# Shaping a minibinder against a helix-turn-helix regulator

A phenylalanine on one of the target's helices stood out at this site, with two methionines, a phenylalanine and a tyrosine from the starting binder gathered around its ring. The target was a helix-turn-helix transcriptional regulator from Phyllobacteriaceae, possibly a single domain of it.

Target sequence: MAAGPTTVLITLADAERADELAGLLSEEHGLSVVLPSRLDAEGEPDVLLTDQRPQNSPVPFVLLQSEGASHDGTTPPSAVLPAGADPGLIAAALTLAAAGYRVSAERGPARGPGTTLSPREAEVLALLAEGAPNKVIARRLDISVHTAKFHVAAIIAKLGAANRTDAIAIAMRDGLVHV

Starting 94-residue minibinder: SAKELEARFEKALKAKDYKEIGKIAQEIVELAKKNGISPNIREQMKEKMDKNGDEFFGSMDEHFEPFADESDESYSIFYLLPFLYFILKQLLNQ

Computed backbone of the complex, before any changes:
Amino acid sequence: MAAGPTTVLITLADAERADELAGLLSEEHGLSVVLPSRLDAEGEPDVLLTDQRPQNSPVPFVLLQSEGASHDGTTPPSAVLPAGADPGLIAAALTLAAAGYRVSAERGPARGPGTTLSPREAEVLALLAEGAPNKVIARRLDISVHTAKFHVAAIIAKLGAANRTDAIAIAMRDGLVHV
Amino acid sequence: SAKELEARFEKALKAKDYKEIGKIAQEIVELAKKNGISPNIREQMKEKMDKNGDEFFGSMDEHFEPFADESDESYSIFYLLPFLYFILKQLLNQ
């Protein structure tokens, strides 16, 4: 049964970026984009594209996050992408989010000890904390570089970190690793 | 078909054709809905990656090579593309 196009609400601080994405997402990817200045009473969006974590969101959202910035929110995003991500990747993330997929492993509100890393993630995190690059992690664990990168990405997302370095700092602060 | 989508996805990955990847993602999601694949697959993917991540990537390793950049900022993108691939593999196993 055919449904109407996925409806996206874009709320970004940079209005020029919002306008650019609205055009590309609608024209190249067939998404129905709504901007806050043109919101009407016709219904709720299927998904939100935002660079500010909502306190509570009745719909899934994709977060565009600045480099080096890390902050907790009350509701985990469906996906997290860099602020400068390609519109095609943004469209893919929005499509998945609107369909109910949770791509990001990012956890909810900040928690102390008890953050759940898988046994494999714990092994990878220990090597990260030693400063091992992905190729070294791969060799030490006898896995491919791509598998190592996947686990590193999962750790970064789960810890709510902005990057690899931030993830290590968070892990040491929270007692997940010893240096 | 799922096999045709796989071929298109592999080509798009190799070329870093993000516009095509966005279109393929829509087609993957539509096909997943038609085939009754639950969107609650993140834990299944995670378990597969924990046990046999290299098997998951398999022959697709060469297609992910253009995304092997070591930049920490690319990790969220590298999570998204393997996620799409995982959904596609579920469809191919139907």
């Amino acid at each position: 049964m055919a449904a109407g196009p996925t409806t996206v609400l874009i709320t970004l601080a940079d209005a020029e970026r919002a306008d650019e994405l609205a055009g590309l997402l609608s024209e190249e990817h067939g998404l129905s984009v709504v901007l806050p200045s043109r919101l009407d009473a016709e219904g709720e969006p299927d998904v939100l594209l935002t660079d500010q974590r909502p306190q509570n969101s009745p719909v899934p959202f994709v977060l565009l996050q600045s480099e080096g910035a890390s902050h907790d929110g009350t509701t985990p995003p469906s996906a997290v992408l860099p602020a400068g991500a390609d519109p095609g990747l943004i469209a893919a993330a929005l499509t998945l989010a609107a369909a109910g997929y949770r791509v990001s492993a990012e956890r909810g509100p900040a928690r102390g000890p008890g953050t759940t890393l898988s046994p494999r993630e714990a092994e990878v995190l220990a090597l990260l904390a030693e400063g091992a690059p992905n190729k070294v992690i791969a060799r030490r664990l006898d896995i491919s570089v791509h598998t190592a990168k996947f686990h590193v990405a999962a750790i970064i997302a789960k810890l709510g970190a902005a990057n690899r370095t931030d993830a290590i700092a968070i892990a040491m602060r929270d007692g997940l690793v010893h240096v | 078909s799922a096999k045709e989508l796989e071929a298109r996805f592999e080509k798009a990955l190799k070329a870093k054709d993000y516009k095509e990847i966005g279109k393929i993602a829509q087609e993957i999601v539509e096909l997943a809905k038609k085939n009754g694949i639950s969107p609650n697959i993140r834990e299944q993917m995670k378990e597969k990656m924990d046990k046999n991540g290299d098997e998951f990537f398999g022959s697709m390793d060469e297609h992910f090579e253009p995304f092997a950049d070591e930049s920490d900022e690319s990790y969220s993108i590298f999570y998204l593309l393997p996620f799409l691939y995982f959904i596609l593999k579920q469809l191919l196993n139907q």

All structures and binding outcomes here were predicted by computer, not measured. Each round altered the parent sequence, meaning the best design so far. Substituted residues always belong to the binder, and their contact partners, such as that phenylalanine, Phe150, to the target.

## Round 1

Gly22 went to Ala, Phe67 to Tyr and Ala68 to Leu. Gly22 and Ala68 had only grazed the target, while Phe67's backbone hydrogen-bonded to Lys149. The predictions suggested that this variant may well bind more tightly than the parent sequence.

Ala22 rested on Gly88, Tyr67 kept the backbone bond, and Leu68 reached Val145 and His146. Added nonpolar contact probably helped, though no substitution was tested alone. All three were carried forward.

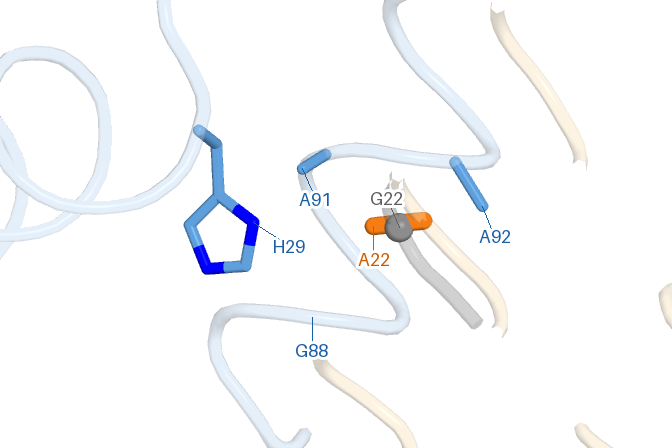
Gly22 to Ala near target His29, Gly88 and Ala92, with the old residue gray, the new orange and the target blue. These views use one predicted model apiece and draw its polar contacts as dashes; the text goes by what most predictions agree on, which may be fewer bonds.

## Round 2

Phe57 and Phe64 both went to Leu, and Ile77 to Asn. Phe57 had touched His146, Thr147 and Phe150, Phe64 had brushed His146, and Ile77 had met Leu89. For binding, the combination was predicted to be detrimental.

Leu57 kept only Phe150, Leu64 lay against His146, and Asn77 made no lasting contact. Reduced hydrophobic coverage was a plausible cause.

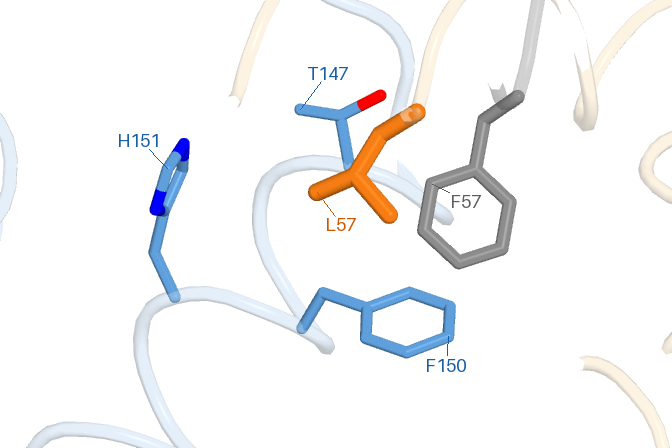
Phe57 to Leu near target Thr147, Phe150 and His151, with the old binder overlaid on the new pose.

## Round 3

Phe57 to Leu was paired with Phe83 to Ile, replacing a ring that lay against Leu96, Tyr101 and Val103. Relative to the parent sequence, the modelled interaction became weaker.

Leu57 gave up Thr147 and Phe150, keeping His146, and Ile83 lost Tyr101. The smaller side chains apparently spanned less surface than the rings.

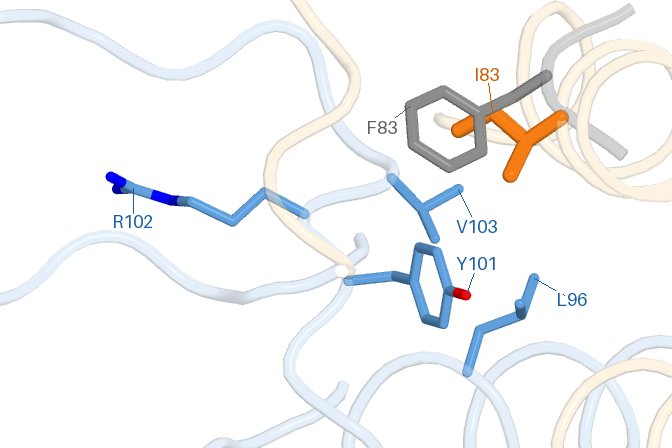
Phe83 to Ile among target Leu96, Tyr101, Arg102 and Val103.

## Round 4

Ala32, which scarcely reached Tyr101, went to Arg, and the binder's Pro82, beside Phe150, went to Met. This variant was expected to bind more tightly than the parent sequence.

Arg32 packed against Tyr101 and hydrogen-bonded to it, while Met82 kept Phe150. Arginine's reach may have helped, as may removing a proline from a helix. Both substitutions joined the parent sequence.

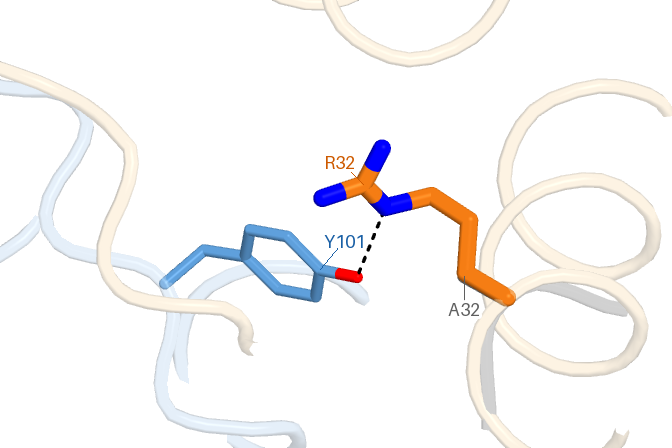
Ala32 to Arg beside target Tyr101.

## Round 5

Phe57 went to Trp, and Glu73 and Leu81 to Gln. They had touched the target's His146, Pro82 and, faintly, Leu89, respectively. The computed effect on binding was detrimental.

Trp57 added a hydrogen bond to Thr147, and both glutamines packed against the old partners. These contacts did not explain the result, although binder Asp50 lost its bond to Ser118.

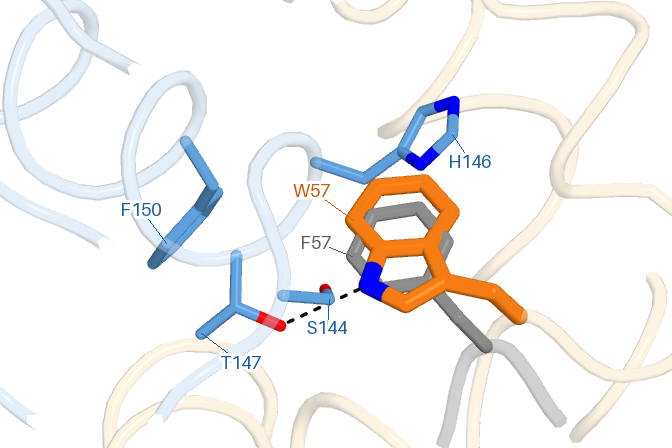
Phe57 to Trp near target His146, Thr147 and Phe150.

## Round 6

Glu73, against target Pro82, went to Ile, and Tyr79, among Val103, Phe150, Ala153 and Ala154, went to His. Together they weakened the predicted interaction.

Ile73 kept its partner. His79 hydrogen-bonded to Val103's backbone but lost Phe150 and Ala153, suggesting that one polar bond could not replace the larger ring's packing.

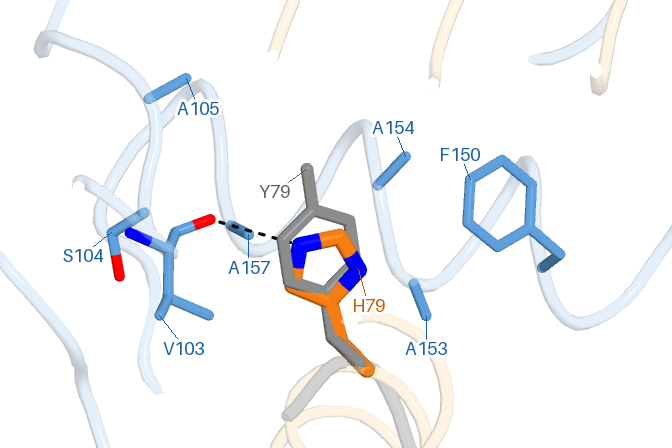
Tyr79 to His near target Val103, Phe150, Ala153 and Ala154.

## Round 7

Met45 went to Leu, Tyr75 to Phe and Leu84 to Met. Met45 had touched Phe150, and Leu84 had touched Leu96. Tyr75 had hydrogen-bonded to Asn134 and Arg164 while nestling among Lys149, Val152, Ala153 and Ile156. This variant was predicted to bind less tightly.

Leu45 and Met84 kept their partners, but Phe75 retained only Lys149 and Ala153. Losing the hydroxyl and both its bonds was the likeliest cost.

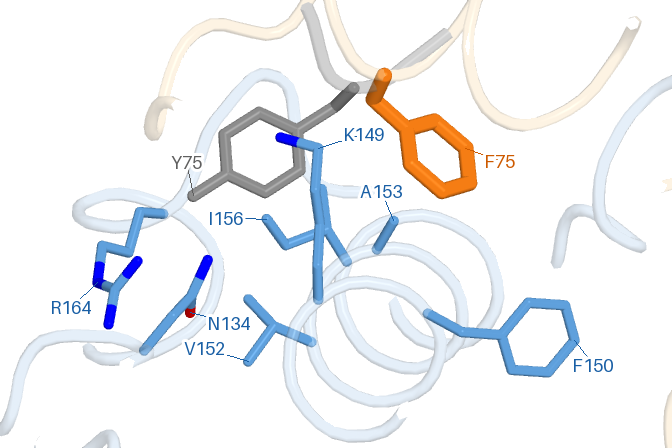
Tyr75 to Phe near target Asn134, Lys149, Ala153 and Arg164.

## Round 8

Met49, against Thr147 and Phe150, went to Arg, and Ile77, against target Pro82 and Leu89, went to Leu. The pair was detrimental to modelled binding.

Arg49 formed a salt bridge with Glu121 but lost Thr147 and approached the positive Lys158. Leu77 kept only Leu89. Repulsion and lost packing may have outweighed the bridge.

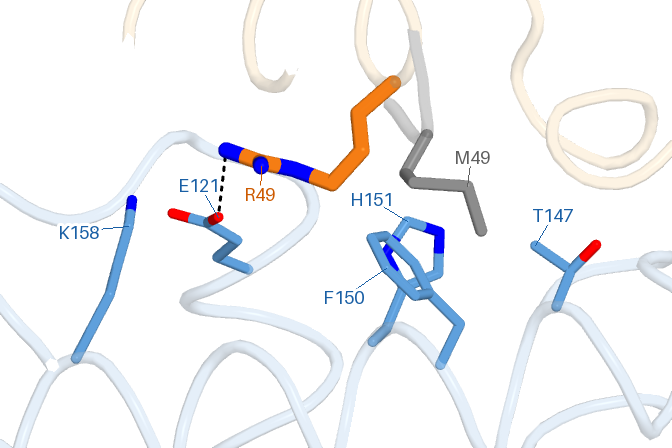
Met49 to Arg near target Glu121, Phe150 and Lys158.

## Round 9

Ala25 went to Ser, Glu70 to Gln and Phe78 to Arg. Ala25 had touched Ala92, and Phe78 had covered His146, Lys149 and Phe150. Glu70 had bonded to Asn134's backbone and formed a salt bridge with Arg164. The computed interaction was weaker than the parent sequence's.

Ser25 kept Ala92, but Gln70 disengaged and Arg78 merely skimmed Ala153. Losing either the charge pair or the aromatic packing could account for this.

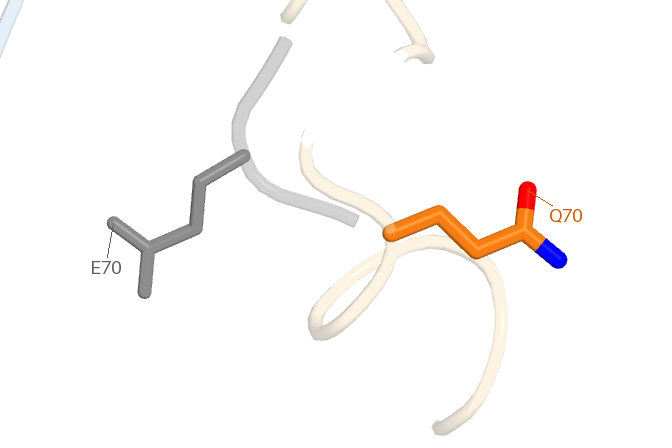
Glu70 to Gln, with the old binder overlaid on the new pose and no target residue near enough to draw.

## Round 10

Asp50 went to Met, Glu65 to Arg and Ile87 to Phe. Asp50 had hydrogen-bonded to Ser118, Glu65 had grazed His146, and Ile87 had touched Tyr101. The variant was expected to bind less tightly.

Met50 found no stable partner, Arg65 brushed Ile143 and Ser144, and Phe87 added Leu96. The binder also shifted and its Met45 left Phe150, making the cause hard to place.

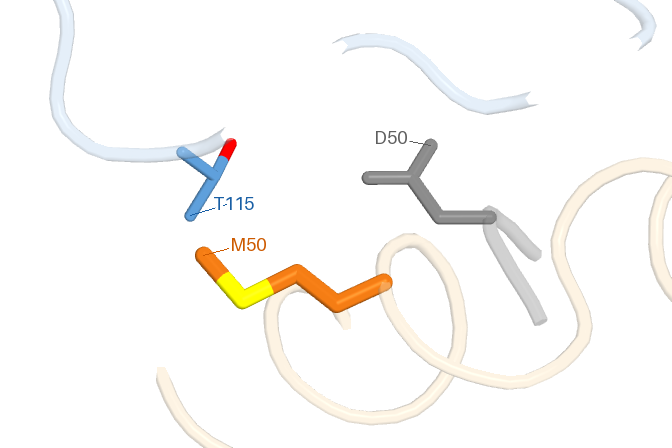
Asp50 to Met near target Thr115, with the old binder overlaid on the new pose.

## Round 11

Ala22 and Met49 went to Leu, and Glu73 to Met. Ala22 had rested on Gly88, Met49 on Thr147 and Phe150, and Glu73 on target Pro82. For predicted binding, the set was detrimental.

Leu22 traded Gly88 for His29, Ala91 and Ala92, Leu49 lost Thr147, and Met73 kept its partner. Extra bulk at position 22 or shorter reach at 49 may have disturbed the fit.

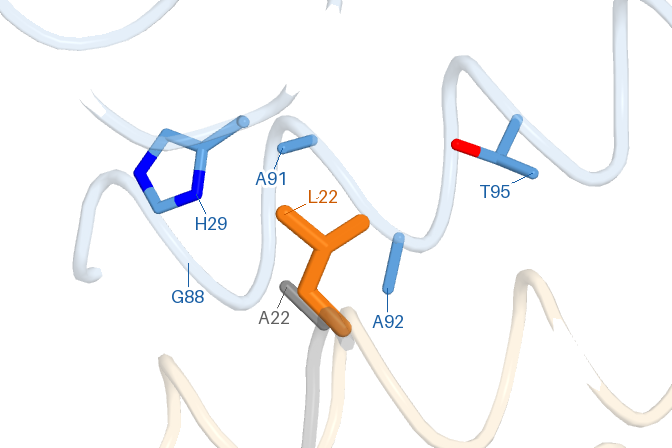
Ala22 to Leu among target His29, Gly88, Ala91 and Ala92.

## Round 12

Glu70 went to Arg, Tyr75 to Glu and Tyr79 to Ser. The first two had engaged Asn134 and Arg164, and Tyr79 had spanned Val103 and Phe150. The substitutions made the modelled interaction weaker.

Arg70 faced the like-charged Arg164, Glu75 kept only Lys149, and Ser79 hardly reached the target. Repulsion and the loss of two rings probably contributed.

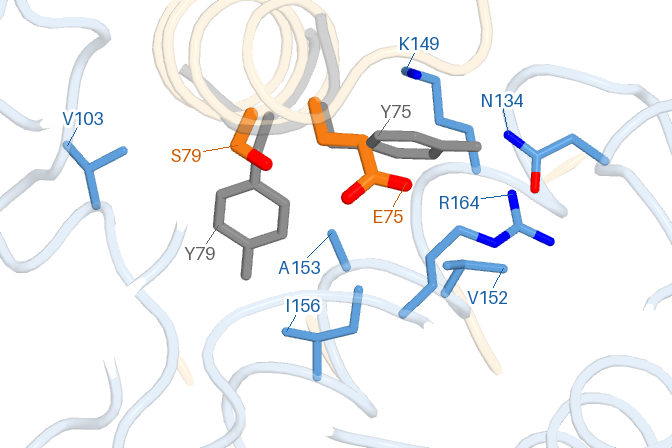
Tyr75 to Glu and Tyr79 to Ser near target Val103, Lys149, Ala153 and Arg164.

## Round 13

Ser74, hydrogen-bonded to Lys149, went to Trp, and Tyr75, bonded to Asn134 and Arg164, went to Leu. This variant was predicted to hold the target less tightly.

Trp74 only brushed Lys149, while Leu75 still met Lys149, Val152 and Ala153. Nonpolar contact seemingly could not make up for the missing hydrogen bonds.

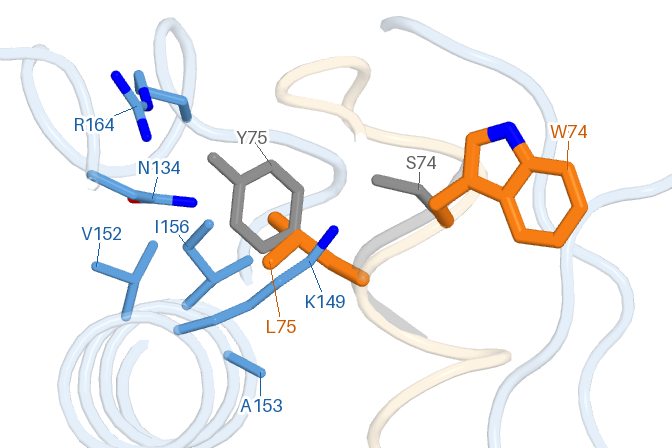
Tyr75 to Leu and Ser74 to Trp near target Asn134, Lys149, Val152 and Arg164.

## Round 14

Glu70 went to Ala, Tyr75 to Gln and Phe78 to Asn, replacing two partners of Arg164 and a ring against Phe150. The change was computed to be detrimental to binding.

Ala70 and Asn78 had no persistent contacts, and Gln75 just reached Ala153. The smaller side chains probably left this patch largely uncovered.

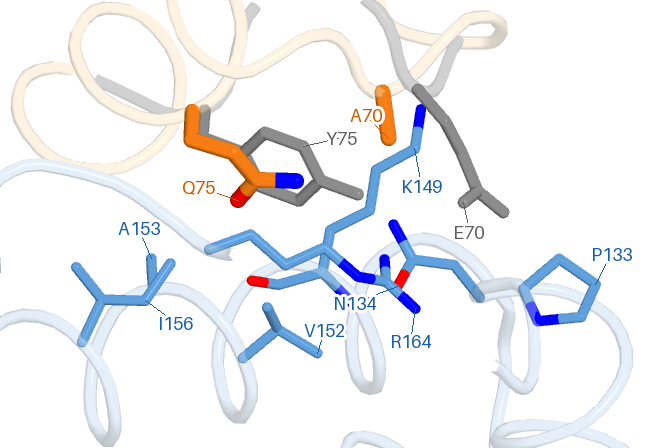
Tyr75 to Gln and Glu70 to Ala near target Pro133, Asn134, Ala153 and Arg164.

## Round 15

Asp61 went to Ser, Glu70 to Val and Leu84 to Asn. Their partners had included His146, Arg164 and Leu96, respectively. The predicted interaction became far weaker.

The binder could not be placed reliably, so its new contacts were unknown. Removing a salt bridge while making a hydrophobic contact polar may have undermined two separate patches.

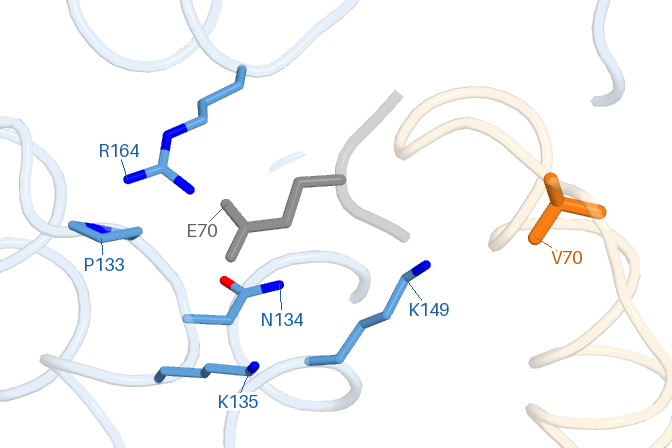
Glu70 to Val near target Pro133, Asn134 and Arg164, with the variant overlaid on the parent sequence's pose.

## Round 16

Gly53 went to Pro, Tyr79 to Phe and Met82 back to Pro. Gly53 had grazed Thr147, and the other two had touched Phe150. This variant was expected to bind far less tightly.

Pro53 engaged Thr147, Phe79 met Ala105 and Phe150 but lost Val103, Ala153 and Ala154, and binder Pro82 lost contact. Proline lacks a backbone hydrogen-bond donor, so two helices may have been strained, though the missing hydroxyl could also have mattered.

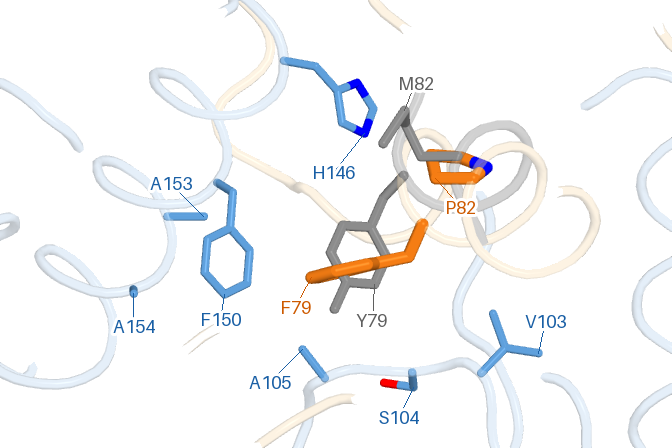
Tyr79 to Phe and Met82 to Pro near target Val103, Ala105 and Phe150.

## Round 17

Gln26 went to Ser, Glu65 to Tyr and Asp69 to Arg. Gln26 had bonded to His29's backbone and touched Thr95, Glu65 had skimmed His146, and Asp69's backbone had bonded to Lys149. The modelled effect on binding was detrimental.

Ser26 and Arg69 kept only faint contacts, and Tyr65 had no steady one. Serine was probably too short, and arginine perhaps unwelcome beside a lysine.

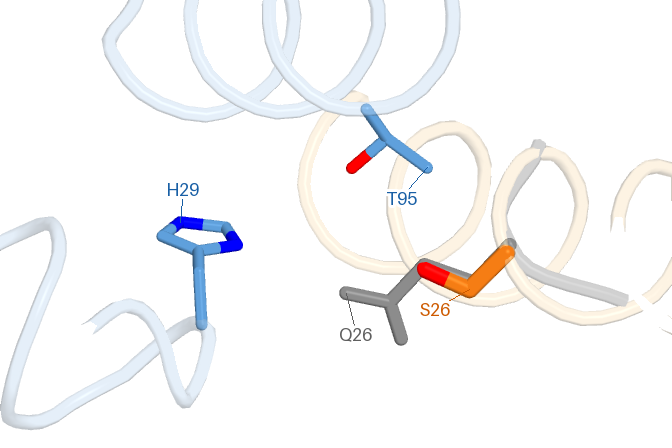
Gln26 to Ser beside target His29 and Thr95.

## Round 18

Glu70 went to Leu and Tyr75 to Asp, replacing two partners of Asn134 and Arg164. Relative to the parent sequence, the predicted interaction weakened.

Leu70 disengaged, while Asp75 touched Ala153 and formed a salt bridge with Lys149. That bridge apparently did not repay the lost bonds and ring packing.

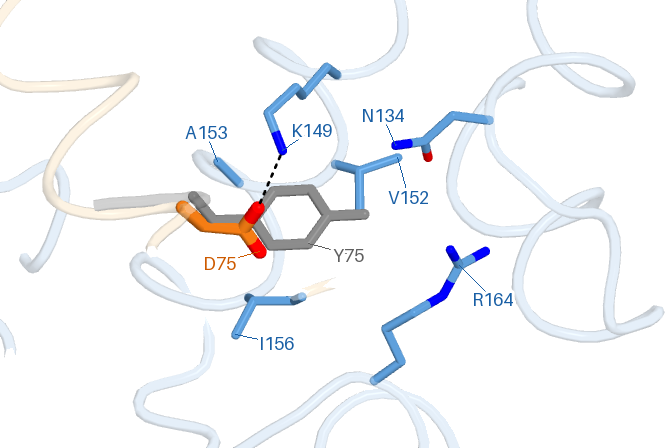
Tyr75 to Asp near target Asn134, Lys149, Ala153 and Arg164.

## What this target wants from a binder

The best design overall came from round 4. It carried Gly22 to Ala, Ala32 to Arg, Phe67 to Tyr, Ala68 to Leu and Pro82 to Met, and its interface was confidently predicted.

Final sequence: SAKELEARFEKALKAKDYKEIAKIAQEIVELRKKNGISPNIREQMKEKMDKNGDEFFGSMDEHFEPYLDESDESYSIFYLLMFLYFILKQLLNQ

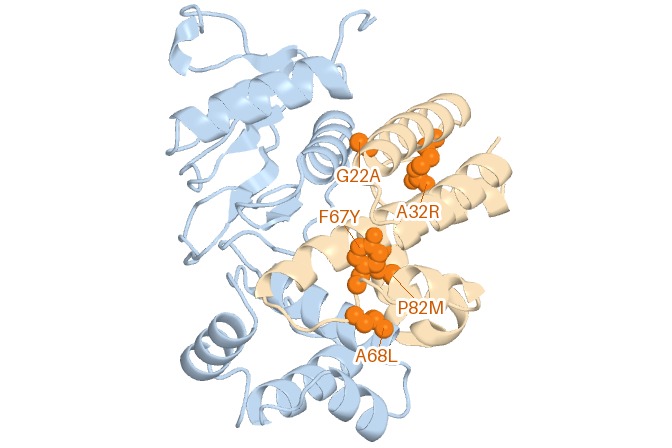
The final complex, with the target pale blue, the binder pale orange and the substituted side chains as orange spheres.

Because substitutions always came in groups, preferences at single positions remain inferences. The predictions favored an aromatic core of binder Tyr75, Phe78 and Tyr79 along the target helix bearing Phe150, flanked by Phe57 and methionines 45, 49 and 82. Beside it, they favored glutamate at 70 and the hydroxyl of Tyr75 to engage target Asn134 and Arg164.

On the neighboring surface, they favored hydrophobic Ile77, Phe83 and Leu84 against target Leu89, Val103 and Leu96, with Gln26 and Arg32 long enough to form hydrogen bonds. A small alanine at 22 and a leucine at 68 also accompanied better predicted binding.

The predictions argued against shrinking the aromatic side chains, making hydrophobic contacts polar, placing positive charges near target Lys149, Lys158 or Arg164, and putting prolines into the interface helices.